Designing a nanobody against a Streptomyces acyl carrier protein

The target was an acyl carrier protein from Streptomyces: MTTVHRDSSPDEIRAWLIERVAYYLELPADNIDPGTELAQYGLDSVYSMSIIAEIEDQLQVKIDEMAAWKYPTINALVEYAENLISEPVHSAP

The starting nanobody, numbered sequentially along its chain, was: EVQLVESGGGLVQTGDSLRLSCAASGSTSDISVMAWFRQAPGKQRELVARVDDGGRTMYADFAKVRFTISRDTAKQTVYLQMSSLRPEDTAVYYCAVDQNWLLYWGQGTQVTVSS

Computed backbone of the complex, before any changes:
Amino acid sequence: MTTVHRDSSPDEIRAWLIERVAYYLELPADNIDPGTELAQYGLDSVYSMSIIAEIEDQLQVKIDEMAAWKYPTINALVEYAENLISEPVHSAP
Amino acid sequence: EVQLVESGGGLVQTGDSLRLSCAASGSTSDISVMAWFRQAPGKQRELVARVDDGGRTMYADFAKVRFTISRDTAKQTVYLQMSSLRPEDTAVYYCAVDQNWLLYWGQGTQVTVSS
């Protein structure tokens, strides 16, 4: 799945994040466990910011730059993104 | 604390080349990654390219052919050589560094590519 949007299901967002993390780390997507801390794969703050920017772009939300440290797994990021999407007020920049 | 200063932006024509520079100053030990992001009008910022302290690079798909990132560790400076520029490359280009797992940003330099 190459894109997601605000109407995407949590499972769709999770699959998409797995693919983007695999893209940045240059690993097969099958190697990415959404329950494992991303730092264990060697994800750094540049890659974390890249992932956050993609979430902001696709889901049209604004995310704290420190979100990857607060939500250190793909599962946690999906849950955080779901909470942001459910907010009734647009959080534009 | 590290401070980043970008330079080299400007107005160019389609097909031109441009080299961006970003010098890190202040407390520059333990910079593990230096990178370029860009933000076009109406879009979110996106990674262009990064280089780590061992010289390993990664490029976004749109940049792999036309852009080259390089790093001069002695000067703590990162460069982005952009060639075959297109109007869609128009953006503010931001330097970013990972130091001790924290991300620091420059103020950005405008690149405008006219047709």

Every structure and every effect on binding described here was computed, not measured.

The first trial changed R to I at position 50, in the binder's CDR2, and was expected to weaken binding greatly. R50 had formed a salt bridge with the target's D44, lain against V46 and Y47, and hydrogen bonded to Y47. The variant could not be placed reliably, plausibly because isoleucine offers neither charge nor hydrogen bonds. The starting design remained the parent, the best design so far.

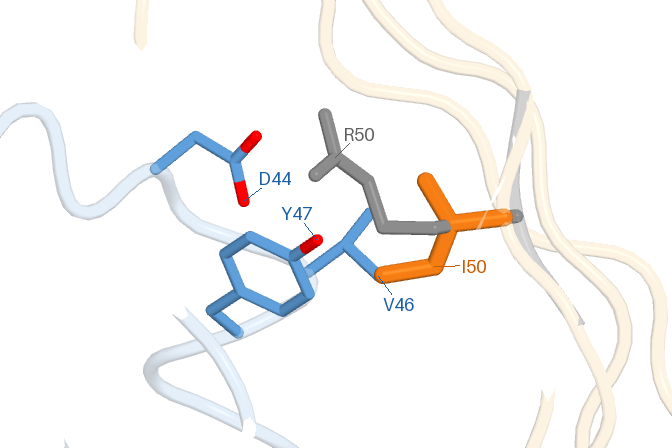
R to I at position 50, overlaid on the parent's pose, with the old side chain gray, the new one orange and target D44, V46 and Y47 blue. Dashes in these pictures mark polar contacts in a single prediction; the text counts only contacts that most of the models share.

With L to V at position 103, in CDR3, the predicted association deteriorated sharply. L103 had rested against the target's S45, V46 and M49 on a helix. No dependable pose emerged, but valine is shorter and branches closer to the backbone, so it may fill that space poorly.

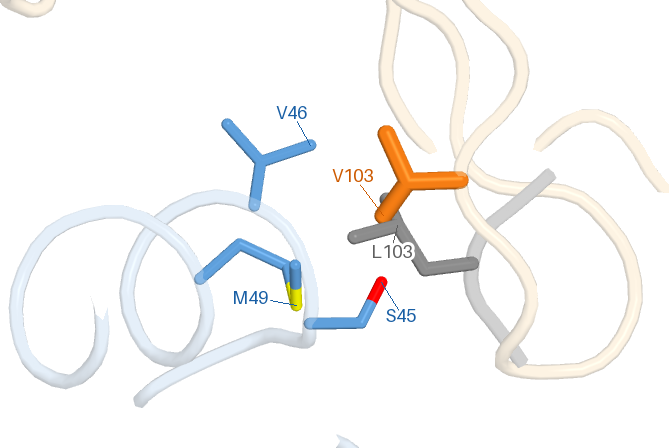
L to V at position 103, beside target S45, V46 and M49.

Next came W to G at position 101 and L to M at position 102, both in CDR3, and the computed result was a gain. W101 had leaned on the target's W69, while L102 only grazed S45 and M66. Afterward G101 made little contact, M102 lay against W69, and the binder's V33 picked up a contact with the target's D44. Flexible methionine may have taken over the tryptophan's role, though neither substitution was tested alone. This variant became the parent.

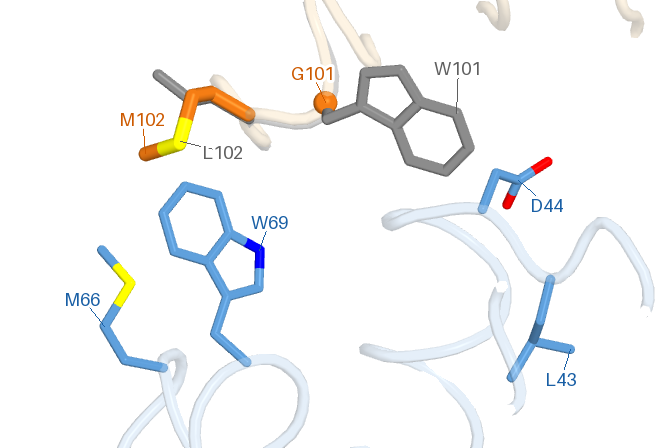
W to G at position 101 and L to M at position 102, near target D44, M66 and W69.

Changing V to Y at position 33 and A to H at position 35, in CDR1, cost a great deal of modelled strength. Both original residues had touched the target's V46, and V33 also touched D44. The variant's placement was uncertain. Either new ring could have crowded this close approach.

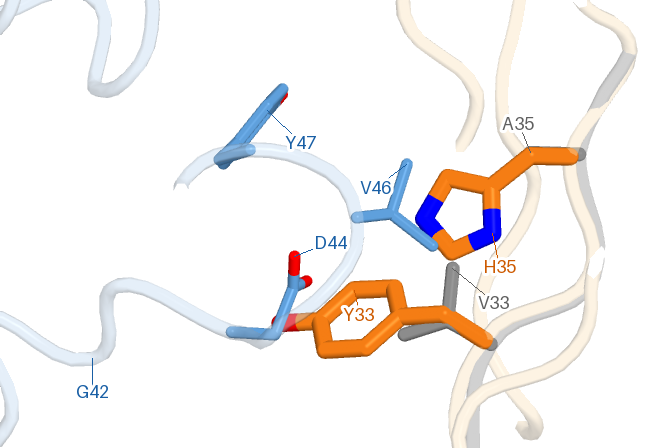
V to Y at position 33 and A to H at position 35, overlaid on the parent's pose near target D44 and V46.

R to L at position 50 was expected to make binding much weaker, and gave no trustworthy pose. Leucine could in principle cover the target's V46 and Y47, but like isoleucine it cannot pair with D44 or hydrogen bond to Y47. Hydrophobic bulk alone appeared insufficient here.

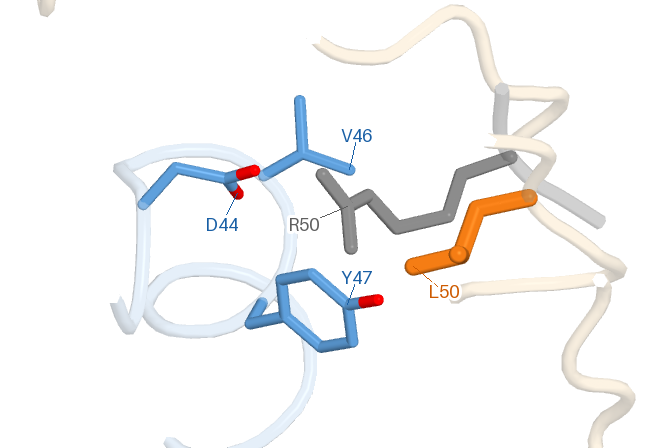
R to L at position 50, beside target D44, V46 and Y47.

With A to G at position 35 and L to E at position 103, the modelled association fell steeply and the pose was unresolved. Glycine removed the methyl group that had met the target's V46, while glutamate brought a charge to where leucine had covered V46 and M49. Either could have spoiled this nonpolar patch.

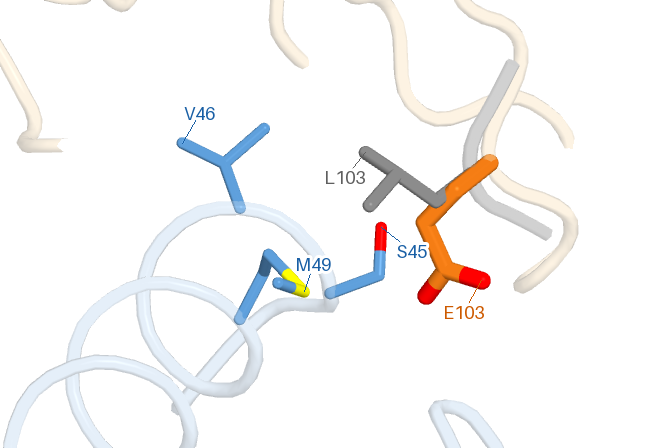
L to E at position 103, overlaid on the parent's pose near target S45, V46 and M49.

For M to V at position 102 with L to F at position 103, the prediction was a loss. F103 kept leucine's contacts with the target's S45, V46 and M49, but V102 only brushed S45 and gave up methionine's contact with W69. That missing contact was a possible cause, although the phenylalanine may also have fitted less well.

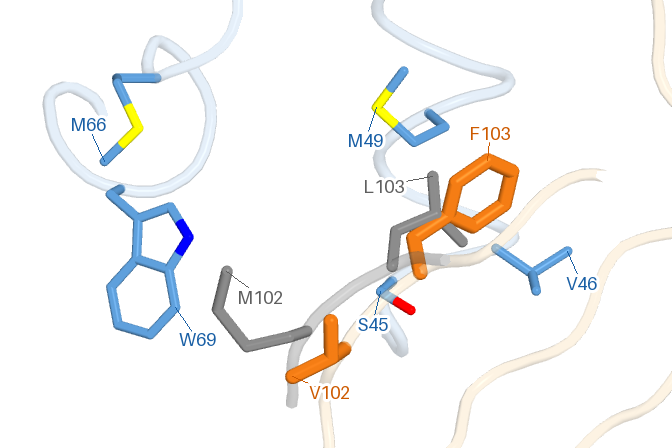
M to V at position 102 and L to F at position 103, near target S45, V46, M49 and W69.

The variant with D to T at position 98 and L to F at position 103 lost much of the parent's computed strength. D98, in CDR3, had hydrogen bonded to both the side chain and backbone of the target's S45. This variant could not be positioned with confidence, whereas the previous one carrying F103 could. That cast suspicion on threonine, a shorter, uncharged substitute, without isolating it.

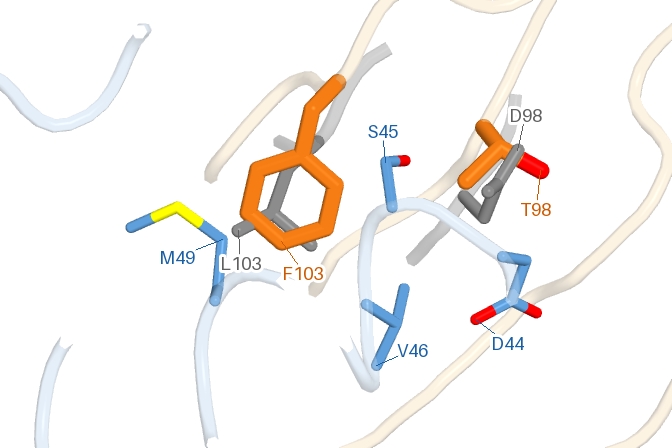
D to T at position 98 and L to F at position 103, near target D44, S45, V46 and M49.

V to N at position 33 with M to F at position 58 was expected to weaken binding. N33 barely reached the target's D44 and V46, which valine had contacted well. In CDR2, F58 kept methionine's contacts with the target's Y23, Y24 and Y47 and added E26. The looser fit at 33 may have hurt, as may an uncharged ring beside a glutamate.

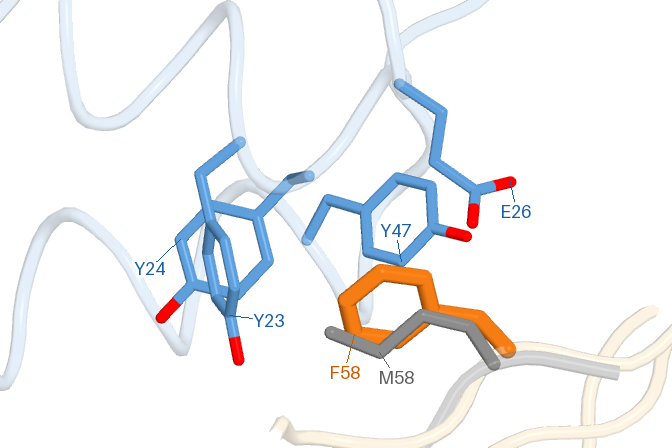
M to F at position 58, beside target Y23, Y24, E26 and Y47.

With Y to W at position 59 and L to S at position 103, the predicted association deteriorated badly, leaving no reliable pose. Y59, in CDR2, had only skimmed the target's Y23, whereas L103 had covered S45, V46 and M49. Small, polar serine was the likelier cause, though the tryptophan could have contributed.

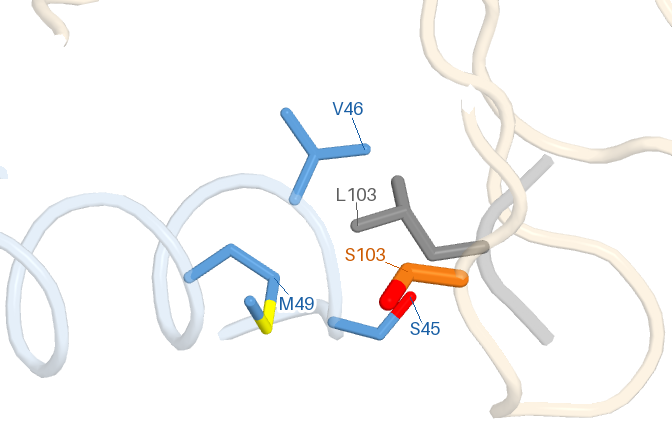
L to S at position 103, beside target S45, V46 and M49.

For M to K at position 58, the computed result was essentially no change. Lysine retained the contacts with the target's Y23, Y24 and Y47 and added a salt bridge to E26. Elsewhere, the binder's W105 gained a hydrogen bond to the target's E65, while binder F37 and L47 lost contact with target S50 and Y47, respectively. These shifts may have cancelled out, and the parent kept M58.

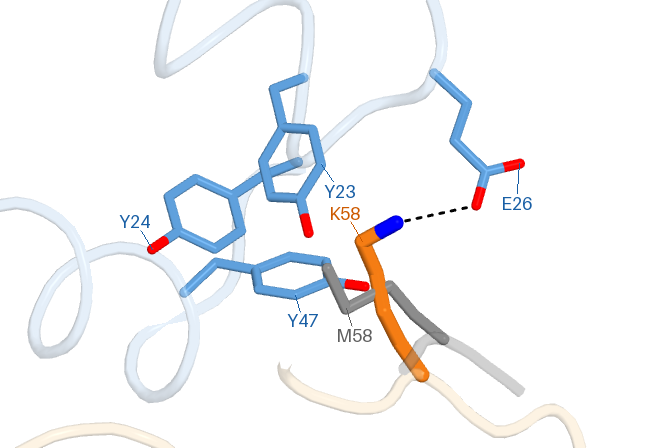
M to K at position 58, beside target Y23, Y24, E26 and Y47.

The variant with R to G at position 50 and G to D at position 101 fell far below the parent in modelled strength, and its pose was uncertain. Glycine removed the side chain that had engaged the target's D44, V46 and Y47. Aspartate added charge where G101 had only grazed the target's S45 and W69, but the earlier trials at 50 suggested that losing arginine was enough.

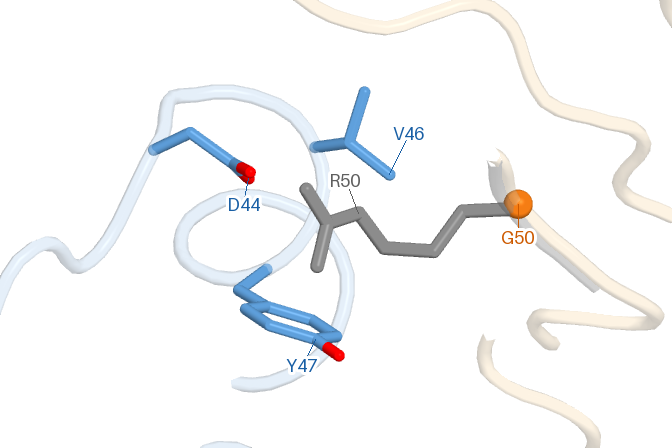
R to G at position 50, overlaid on the parent's pose near target D44, V46 and Y47.

V to Y at position 33 with L to V at position 103 was expected to weaken binding severely. Both positions had touched the target's V46, and the variant found no convincing placement. V103 had already been very costly alone, so this trial said little about the tyrosine.

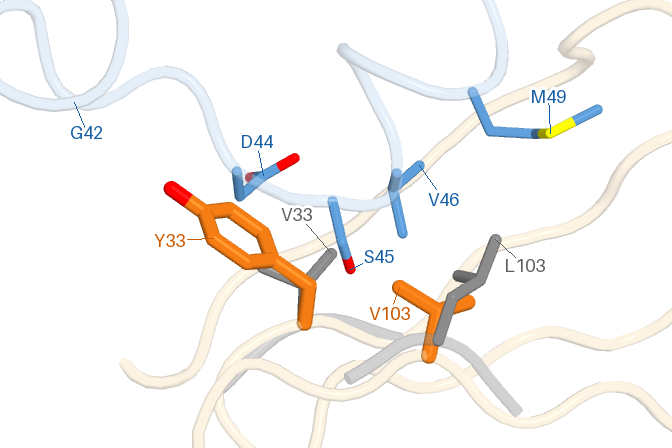
V to Y at position 33 and L to V at position 103, overlaid on the parent's pose near target D44, S45, V46 and M49.

With V to S at position 33 and M to K at position 58, the predicted association improved. S33 traded valine's nonpolar contacts for a hydrogen bond to the target's D44. K58 lay along the target's Y23 and Y47, no longer Y24, while bonding to the Y23 backbone and forming a salt bridge with E26. Since K58 alone had been neutral, serine appeared to make the difference, by itself or in concert with lysine. Both were carried into the new parent.

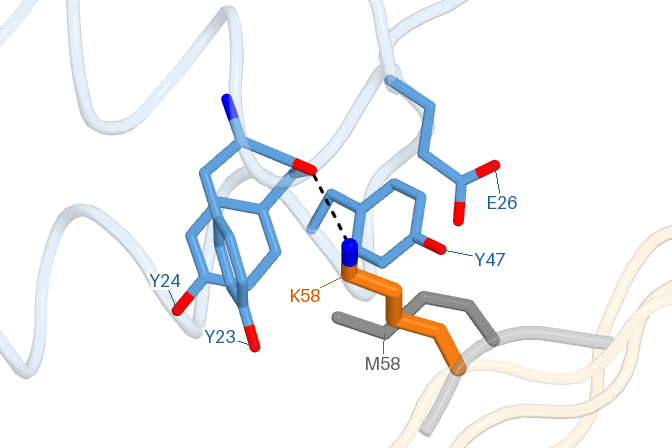
M to K at position 58, beside target Y23, Y24, E26 and Y47.

For R to F at position 50 with L to H at position 103, the prediction was a large loss, with no settled pose. Phenylalanine could not replace arginine's salt bridge to the target's D44, and histidine put a polar ring where leucine had met V46 and M49. Their effects could not be separated.

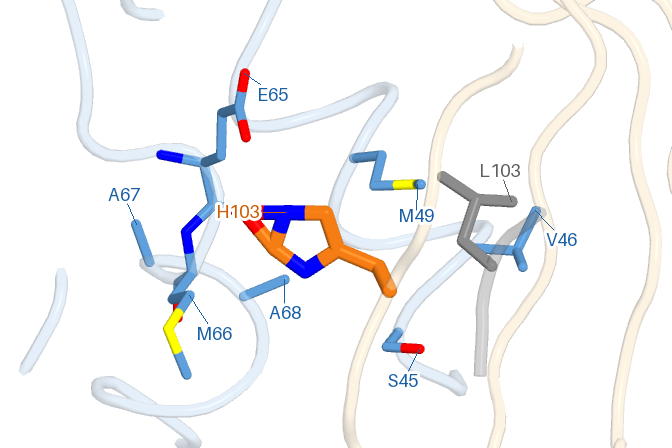
L to H at position 103, near target S45, V46, M49 and E65.

The variant with R to K at position 56, in CDR2, gained computed strength over the parent. R56 had formed a salt bridge with the target's E26 in the starting design, but hardly reached it in the parent. K56 restored that bridge. With the charge unchanged, lysine's slimmer tip may have fitted better alongside K58. The substitution was kept.

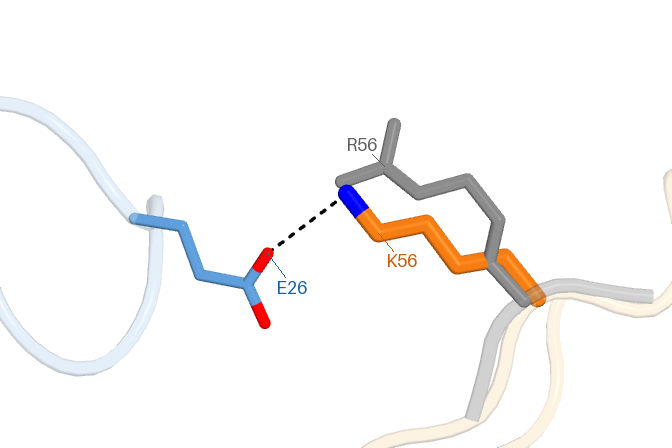
R to K at position 56, beside target E26.

The best design overall carried the substitutions S33, K56, K58, G101 and M102, and was predicted to bind far better than the start, with a confidently modelled interface: EVQLVESGGGLVQTGDSLRLSCAASGSTSDISSMAWFRQAPGKQRELVARVDDGGKTKYADFAKVRFTISRDTAKQTVYLQMSSLRPEDTAVYYCAVDQNGMLYWGQGTQVTVSS

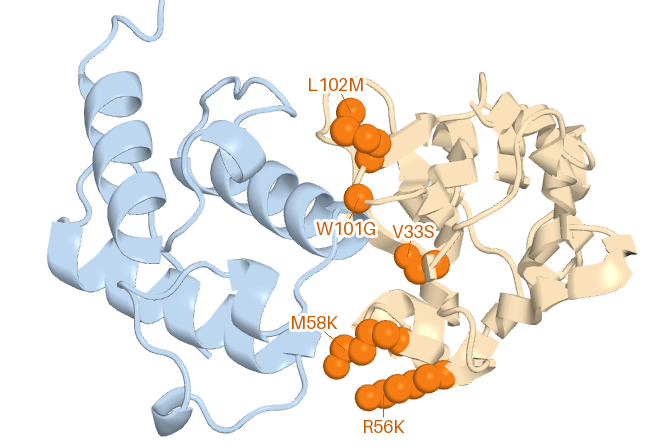
The final complex, with the target pale blue, the binder pale orange and the side chains that differ from the start as orange spheres.

For this target, the predictions favor a binder that covers the helical patch around V46 and M49 with well-fitted nonpolar residues: leucine at 103 and alanine at 35, supported by framework F37, L47 and W105. Beside that patch, they favor arginine at 50 to engage the target's D44 and Y47, a small hydrogen bond donor such as serine at 33 for D44, and probably aspartate at 98 for S45. Lysines at 56 and 58 suit the target's E26, with K58 also lying along its Y23 and Y47. Glycine at 101 and methionine at 102 were favored as a pair, although neither was a main contact in the final model.

The predictions argue most strongly against replacing the binder's R50 with an uncharged residue or shortening L103. Polar residues at 103 and large rings at 33 and 35 also look worth avoiding, though they were only tried alongside other substitutions.